The target was the cation efflux system protein CusF from an unclassified Variovorax.

Target sequence: MAEGKVESVEPDSITISHGPVPSLKWPSMTMGFSKPDANAFAEVKPGDTVRFEFKEGGPMGYELLTVQRVQPGAKQ

Starting antibody Fv, with each chain numbered sequentially: VH: QVQLQQSGAELARPGASVKLSCKASGYTFTHAIIQWLKQRPGQGLEWIGAIIPGSGKTKFTQKFKDKATLTADKSSTTAYMQLSSLASEDSAVYYCARNDLFFPHIDYWGQGTTLTVSS VL: QAVVTQESALTTSPGETVTLTCRSSTGAITEFHYVNWVQEKPDHLFTGLIGGTSNRLPGVPARFSGSLIGDKAALIITGAQTEDEAIYFCALQDHSVSVFGGGTKLTVL

Here is the predicted structure of the unmutated complex.
């Protein structure tokens, strides 16, 4: 589970600028994550802040499992 | 094979503008950031800024925010940098370089474009 | 607004091990920083060497390695060769922004 800002949305991927992911020893990065299919996560747009889950695998490195838009000031 | 082909040398007068190009091939254009760097003779590299081709979003070093404009054309797989209000300190070699979004590395570089600003 | 500092010049001999270092003005370079190493040879020939502190890029000779040493990032050339004479840059990457050091000119005599 990680959190970041969506930088672009493509048919095959979403680019996210995310904060550190300590469990993976990742710094703050701008990375691409593959989509399971072209229609996945259709409500996600550039500029959104999202919370997301992903898995290792595939030729592109990481695949998105879930993406949720985060509302400003939302509690828990 | 990945290739970044930059436009040819430019000669400009002070106060003019110039637009440099960087044609990408051999990969999916939206899978990498294109960044731009400046190198003056005897100097190290200065990072100018970067563009995410899919969305057109850009970031710049503060020094270049009012000097450089970055664009990308997905249909021609070409990134552009426009430099405005040219002055002698803008004389340099300018590079585009690729930073892969899936395996973040600065792995492929263009050959450079020489800009000469003379009065 | 980090300033990245490298040795301005180093001299080594063929077969020697040489270590180039990269320091950040904002503090220690840790596993939570993303460090790239780039080689510049004559005629403006730039080649990526290391990404993510220690990951050797494809086609880069095995004598090049990257690590963290104390508070700094390091590029280590084990068994330097005459063709390794070049300028080496480190770049500290934060999201899509990179800050380059001034470069180290390595002379192999």
């Amino acid at each position: 589970m990680a959190e970041g800002k969506v930088e672009s949305v493509e048919p095959d991927s979403i680019t996210i600028s995310h904060g550190p992911v300590p469990s993976l020893k990742w710094p703050s990065m701008t990375m691409g994550f593959s989509k399971p299919d072209a229609n996945a996560f259709a409500e996600v747009k550039p500029g959104d802040t999202v919370r997301f889950e992903f898995k290792e695998g595939g030729p592109m490195g990481y695949e998105l499992l879930t993406v949720q838009r985060v509302q400003p000031g939302a509690k828990q | 094979q990945v290739q970044l082909q930059q436009s040819g040398a430019e000669l400009a007068r002070p106060g003019a503008s110039v637009k440099l190009s960087c044609k990408a091939s051999g990969y999916t254009f939206t899978h990498a950031i294109i960044q731009w760097l400046k190198q003056r003779p005897g100097q190290g590299l200065e990072w100018i800024g970067a563009i995410i081709p899919g969305s057109g979003k850009t970031k710049f070093t503060q020094k270049f925010k009012d000097k450089a404009t970055l664009t990308a054309d997905k249909s021609s797989t070409t990134a552009y940098m426009q430099l405005s209000s040219l002055a002698s300190e803008d004389s340099a070699v300018y590079y585009c370089a690729r930073n892969d979004l899936f395996f973040p590395h600065i792995d492929y570089w263009g050959q450079g474009t020489t800009l000469t600003v003379s009065s | 607004q980090a300033v990245v500092t490298q040795e301005s010049a180093l001299t080594t001999s063929p077969g020697e091990t040489v270590t180039l270092t990269c320091r950040s003005s904002t503090g220690a370079i840790t596993e939570f920083h993303y460090v790239n190493w780039v080689q510049e040879k004559p005629d403006h020939l730039f080649t990526g060497l290391i990404g993510g502190t220690s990951n050797r890029l494809p086609g880069v000779p095995a004598r090049f390695s990257g690590s963290l040493i104390g508070d700094k990032a390091a590029l280590i050339i084990t068994g330097a060769q005459t063709e390794d004479e070049a300028i080496y840059f480190c770049a500290l990457q934060d999201h899509s922004v990179s800050v380059f050091g001034g470069g180290t000119k390595l002379t192999v005599l």

Every structure and outcome here reflects a computed view of the interface, not a laboratory measurement.

## Variant 1: heavy T30Y/I52K

Heavy T30Y/I52K in the binder weakened predicted binding, so the starting design remained the current lead. Heavy Y30 kept threonine's contact with target E10 and added a hydrogen bond to target D12. However, heavy K52 only grazed target E7, where isoleucine had packed, and nearby heavy S55 lost its hold on target E7 and S8. These CDR-H2 losses may have outweighed the gain.

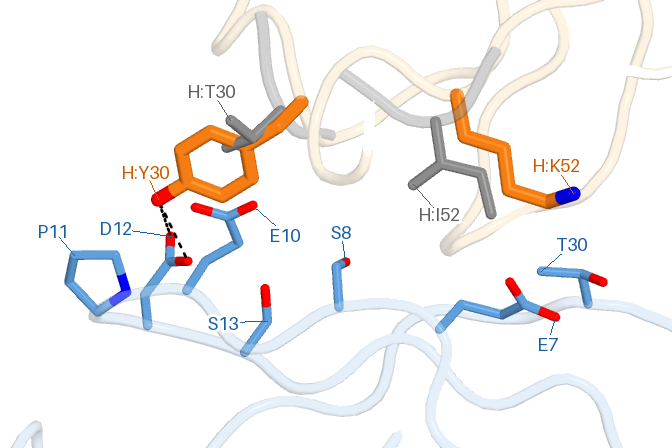
Heavy T30Y/I52K near target E7, S8, E10 and D12, with old side chains gray, new ones orange and target residues blue. In every panel, a dashed line is a polar contact in that particular model; a bond that most other predictions lack is treated as absent in the text.

## Variant 2: heavy H31K/light D94E

What heavy H31K/light D94E did to predicted binding was weaken it. Heavy H31 in CDR-H1 had hydrogen-bonded to target D12, while light D94 had only brushed target S28. The variant could not be placed reliably, leaving no evidence that lysine paired with the target's aspartate.

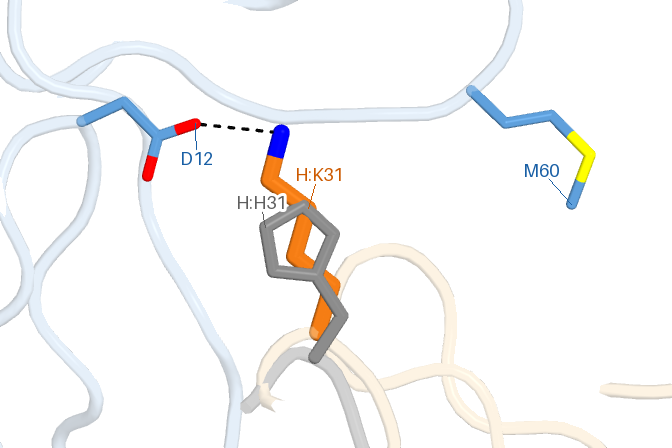
Heavy H31K beside target D12 and M60.

## Variant 3: heavy H31Y/light E31Q

Here heavy H31Y/light E31Q lowered predicted binding. Light E31 had sat at the edge of the interface, near target K25 and P27. Tyrosine may have been unable to reproduce the histidine's bond to target D12, but the pose was uncertain and neither replacement was tried alone.

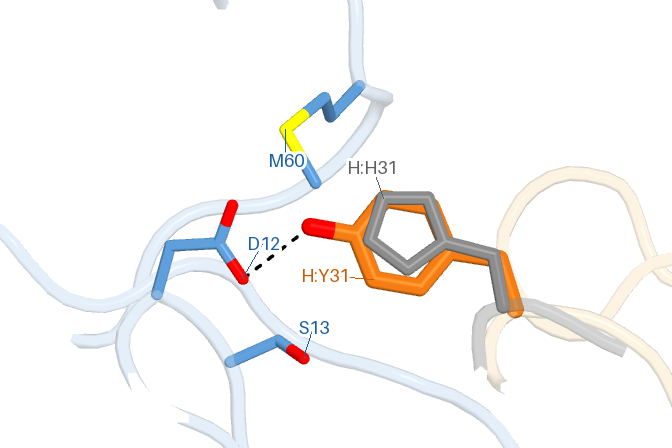
Heavy H31Y beside target D12, S13 and M60.

## Variant 4: heavy T30S/H31D

The binder bearing heavy T30S/H31D fell far short of the current lead in the predictions. The original residues had rested against target E10 and D12, and no dependable pose emerged without them. Placing an aspartate by these two acidic residues plausibly caused repulsion.

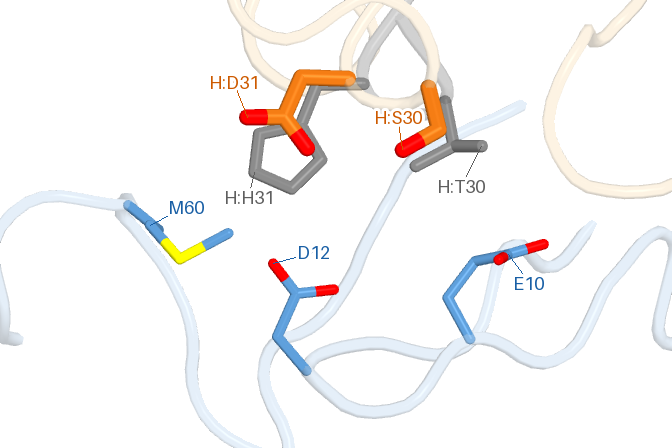
Heavy T30S/H31D laid onto the earlier design's pose, near target E10, D12 and M60.

## Variant 5: heavy K57R/P104A

Predicted affinity following heavy K57R/P104A increased, and this variant became the current lead. Like lysine, heavy R57 in CDR-H2 formed a salt bridge with target E7 while close to the positive target K5. Heavy A104 in CDR-H3 kept proline's contact with target M29. Elsewhere, heavy I33 met target T30, and heavy F102 left target S13, G32 and F33. These contacts did not clearly explain the gain.

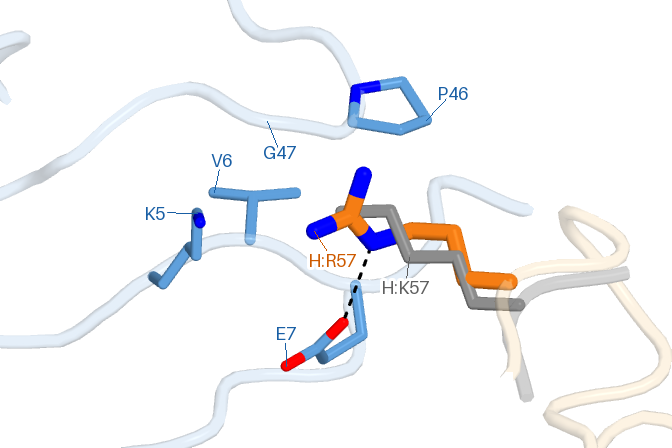
Heavy K57R near target K5, E7, P46 and G47.

## Variant 6: light S96Y

Light S96Y in the binder strengthened predicted binding and was carried forward. Serine at this CDR-L3 position had scarcely reached target T30, whereas tyrosine packed against both target E7 and T30. The ring probably filled space that serine had left open. Heavy F102 regained target G32, while heavy I33 lost target T30 and heavy L101 lost target M31.

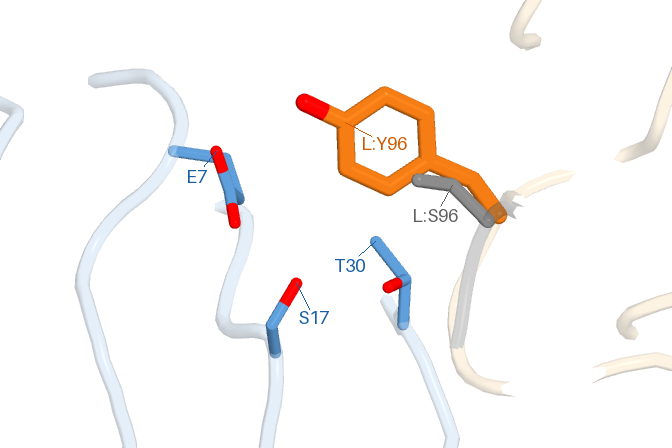
Light S96Y near target E7, S17 and T30.

## Variant 7: heavy S55L/light Y96N

What heavy S55L/light Y96N did to modelled binding was weaken it sharply. Heavy S55 had hydrogen-bonded to the backbone of target E7 and touched target S8. Leucine has no hydroxyl for that bond, and asparagine lacks the ring that had covered target E7 and T30. Either loss could have mattered, but the new pose was too uncertain to interpret.

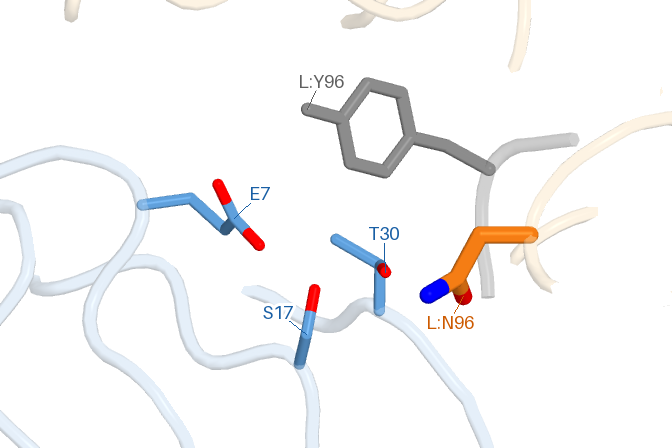
Light Y96N laid onto the earlier design's pose, near target E7, S17 and T30.

## Variant 8: light H95G

Here light H95G lowered computed binding. The CDR-L3 histidine had lain against target S17, S28 and M29 and hydrogen-bonded to the backbone of target H18. Glycine made only faint contact with target S28, M29 and T30. Removing the side chain probably cost both packing and a polar anchor, which renewed contact between heavy I33 and target T30 did not offset.

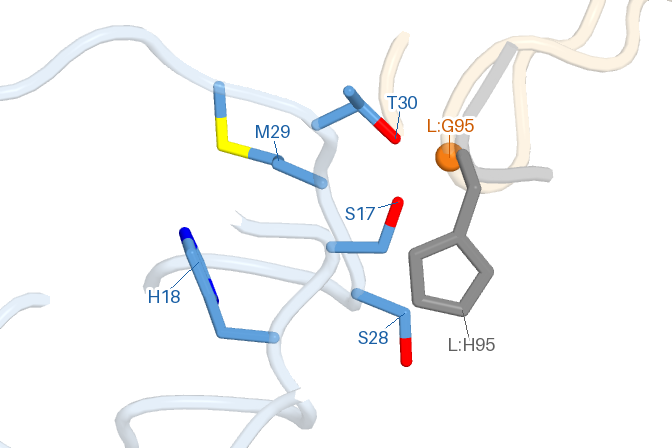
Light H95G near target S17, H18, S28 and M29.

## Variant 9: light Y96Q

The binder bearing light Y96Q was predicted to underperform the current lead. Glutamine merely skimmed target E7, S17 and T30, and neighbouring light H95 lost its bond to the target H18 backbone. New contacts with target K25, including a salt bridge from light E31, did not compensate. A flexible polar chain seemed a poor substitute for the broad ring.

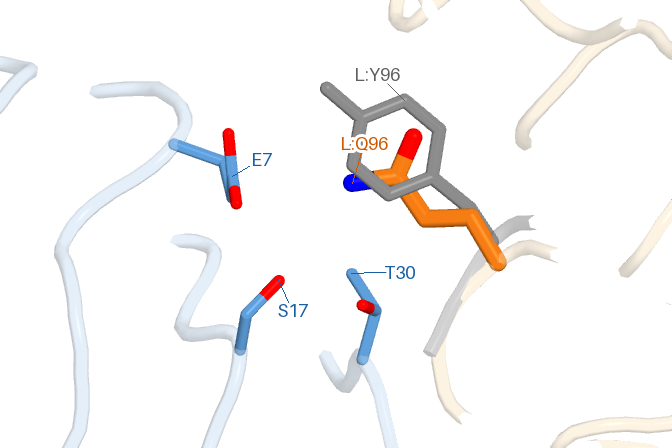
Light Y96Q near target E7, S17 and T30.

## Variant 10: heavy I52V/N99I

Relative to the current lead, predicted affinity following heavy I52V/N99I increased, and both replacements were kept. The smaller heavy V52 still packed against target E7, while heavy position 99 in CDR-H3 had no steady target contact before or after. Heavy K74 in the framework gained a salt bridge with target E10, heavy L101 regained target M31, and heavy F102 lost target G32. The benefit may have come indirectly through loop positioning, and could not be assigned to either replacement.

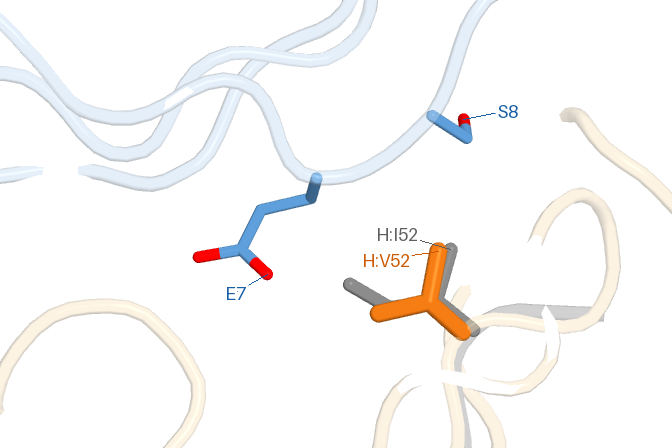
Heavy I52V beside target E7 and S8.

## Variant 11: heavy S55N/F102E

Heavy S55N/F102E in the binder greatly weakened predicted binding. Heavy S55 had bonded to the target E7 backbone while touching target S8 and P46, and heavy F102 had leaned on target M60. No trustworthy pose remained. Asparagine may have fitted the serine's niche poorly, or charged glutamate may have been ill suited to the nonpolar methionine.

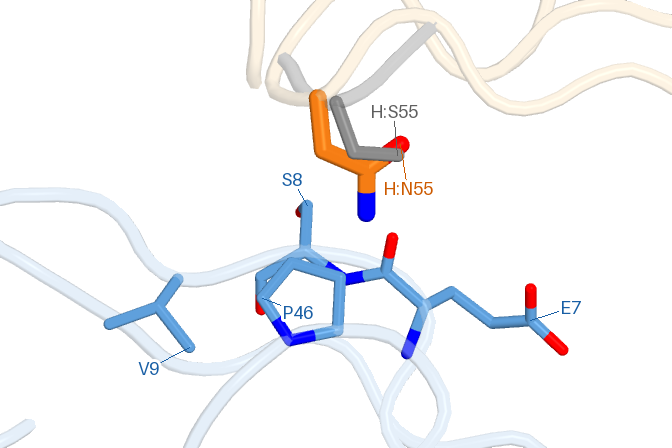
Heavy S55N laid onto the earlier design's pose, near target E7, S8 and P46.

## Variant 12: heavy L101A/light Y34N

The effect of heavy L101A/light Y34N on predicted binding was to weaken it severely. Heavy A101 in CDR-H3 retained the backbone hydrogen bond with target G32 but lost leucine's packing against target T15, T30 and M31. In CDR-L1, light N34 hardly reached target P27, where tyrosine had covered both target P27 and M29. The heavy K74 salt bridge also disappeared. Lost packing at two sites was the likely cause.

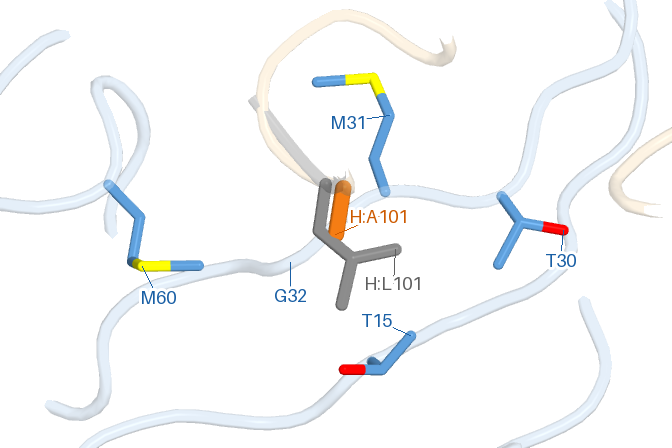
Heavy L101A near target T15, T30, M31 and G32.

## Variant 13: heavy R57Y/light Y96F

Here heavy R57Y/light Y96F lowered modelled binding. Heavy Y57 gained hydrogen bonds to the backbone of target P46 and G47 but gave up the salt bridge with target E7. Light F96 kept the ring packing and made a backbone hydrogen bond to target T30, but lacked the bond to target E7 that tyrosine made in the current lead. The two polar links to that glutamate appeared to be worth more than the new bonds.

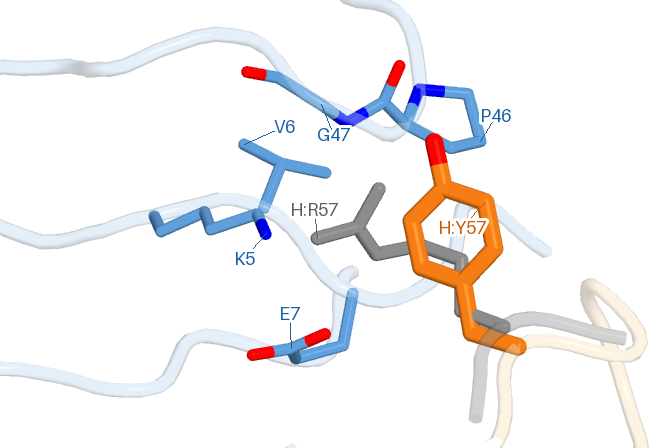
Heavy R57Y near target K5, E7, P46 and G47.

## Variant 14: light Y96I

The binder bearing light Y96I trailed the current lead by a wide margin in the predictions. Isoleucine still touched target T30 but lost both the packing and the hydrogen bond with target E7. The pose shifted, and heavy S55 moved from that glutamate's backbone to its side chain. Hydrophobicity alone seemed insufficient without tyrosine's shape and reach.

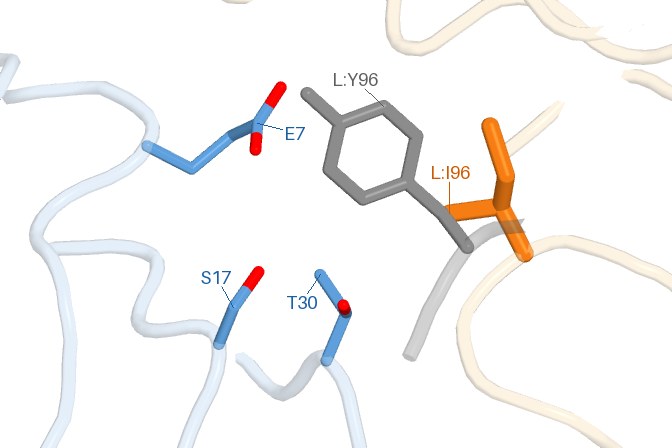
Light Y96I near target E7, S17 and T30.

## Variant 15: heavy T30L/L101W

Computed affinity following heavy T30L/L101W decreased steeply from that of the current lead. Heavy L30 touched target E10 as threonine had. Heavy W101 lay against target S13, M31, G32 and M60, but lost target T15 and T30 and the backbone bond with target G32. The heavy K74 salt bridge was lost too. Tryptophan was probably too bulky to sit where leucine had.

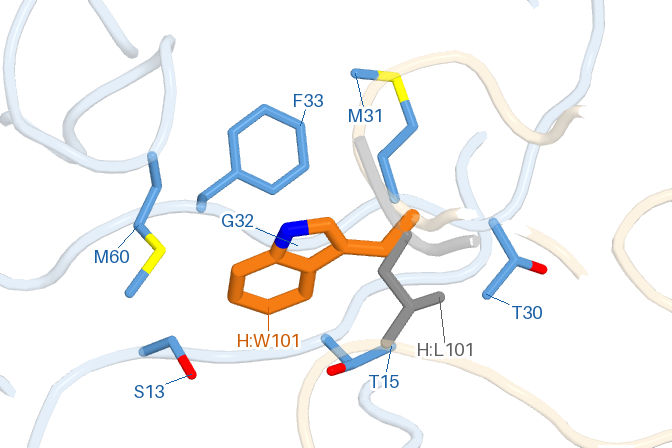
Heavy L101W near target S13, T15, T30, M31, G32 and M60.

## Variant 16: heavy F102I/light E31P

Heavy F102I/light E31P in the binder left predicted binding about the same and was not carried forward. Heavy I102 preserved the contact with target M60, and light P31 remained as marginal to target P27 as glutamate had been. The methionine contact apparently did not require an aromatic ring.

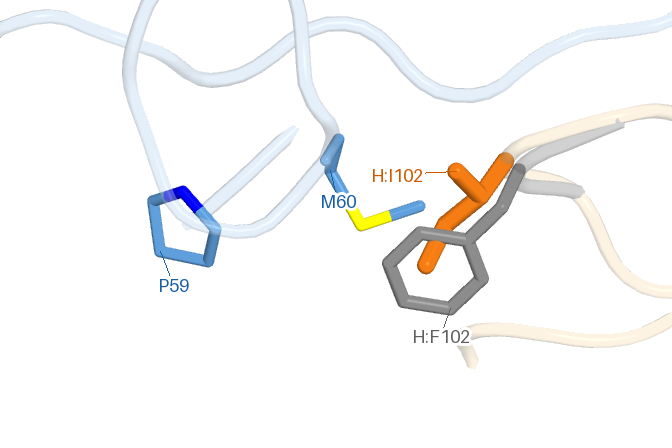
Heavy F102I beside target P59 and M60.

## Variant 17: heavy R57K/light Y96M

What heavy R57K/light Y96M did to predicted binding was weaken it greatly. Heavy K57 maintained the salt bridge with target E7, but light M96 lost that glutamate and touched only target T30. Heavy S55 also left target P46, and heavy K74 no longer paired with target E10. The missing tyrosine was the likelier cause, given the single replacements there, although lysine may have contributed.

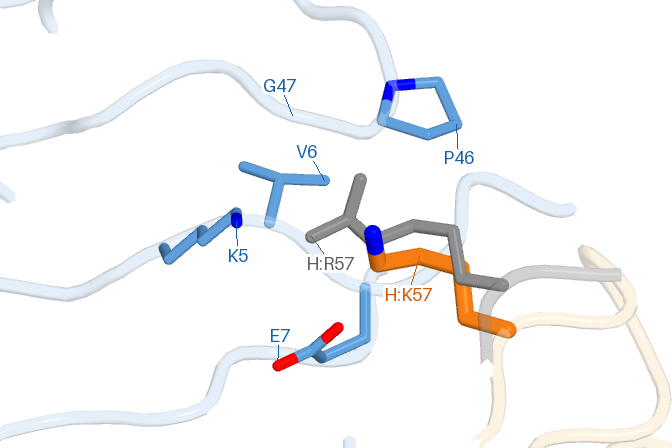
Heavy R57K near target K5, E7, P46 and G47.

## The resulting design

The best design was variant 10, carrying heavy I52V/K57R/N99I/P104A and light S96Y. It was predicted to bind far better than the start, with a confidently modelled interface.

Final sequence: VH: QVQLQQSGAELARPGASVKLSCKASGYTFTHAIIQWLKQRPGQGLEWIGAIVPGSGRTKFTQKFKDKATLTADKSSTTAYMQLSSLASEDSAVYYCARIDLFFAHIDYWGQGTTLTVSS VL: QAVVTQESALTTSPGETVTLTCRSSTGAITEFHYVNWVQEKPDHLFTGLIGGTSNRLPGVPARFSGSLIGDKAALIITGAQTEDEAIYFCALQDHYVSVFGGGTKLTVL

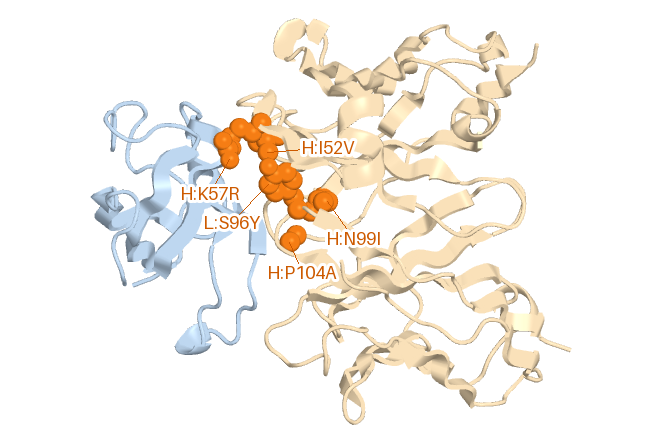
The whole final complex, with the target pale blue, the binder pale orange and side chains that differ from the start as orange spheres.

## What the predictions favored

The predictions favored surrounding target E7 with a tyrosine at light 96, a positive side chain at heavy 57, a compact nonpolar residue at heavy 52 and a serine at heavy 55 to bond with the backbone. The tyrosine had the clearest support, outdoing serine, glutamine and isoleucine in single replacements. Histidine at light 95, bonded to the target H18 backbone, was also supported by a single replacement.

The other preferences rested on paired replacements and were less certain. The target stretch from P27 to G32 was best served by a medium-sized leucine at heavy 101 and a tyrosine at light 34. Target M60 accepted either phenylalanine or isoleucine at heavy 102. The acidic target D12 and E10 were met by a hydrogen-bonding histidine at heavy 31 and by heavy K74, which was never varied.

The predictions argued against acidic residues at heavy 31 or 102, larger side chains at heavy 55, much smaller or larger ones at heavy 101, and removal of the rings at light 34, 95 or 96. They also gave no support to simply placing lysine near a target acid, as at heavy 31 or 52, in place of a residue that already fitted.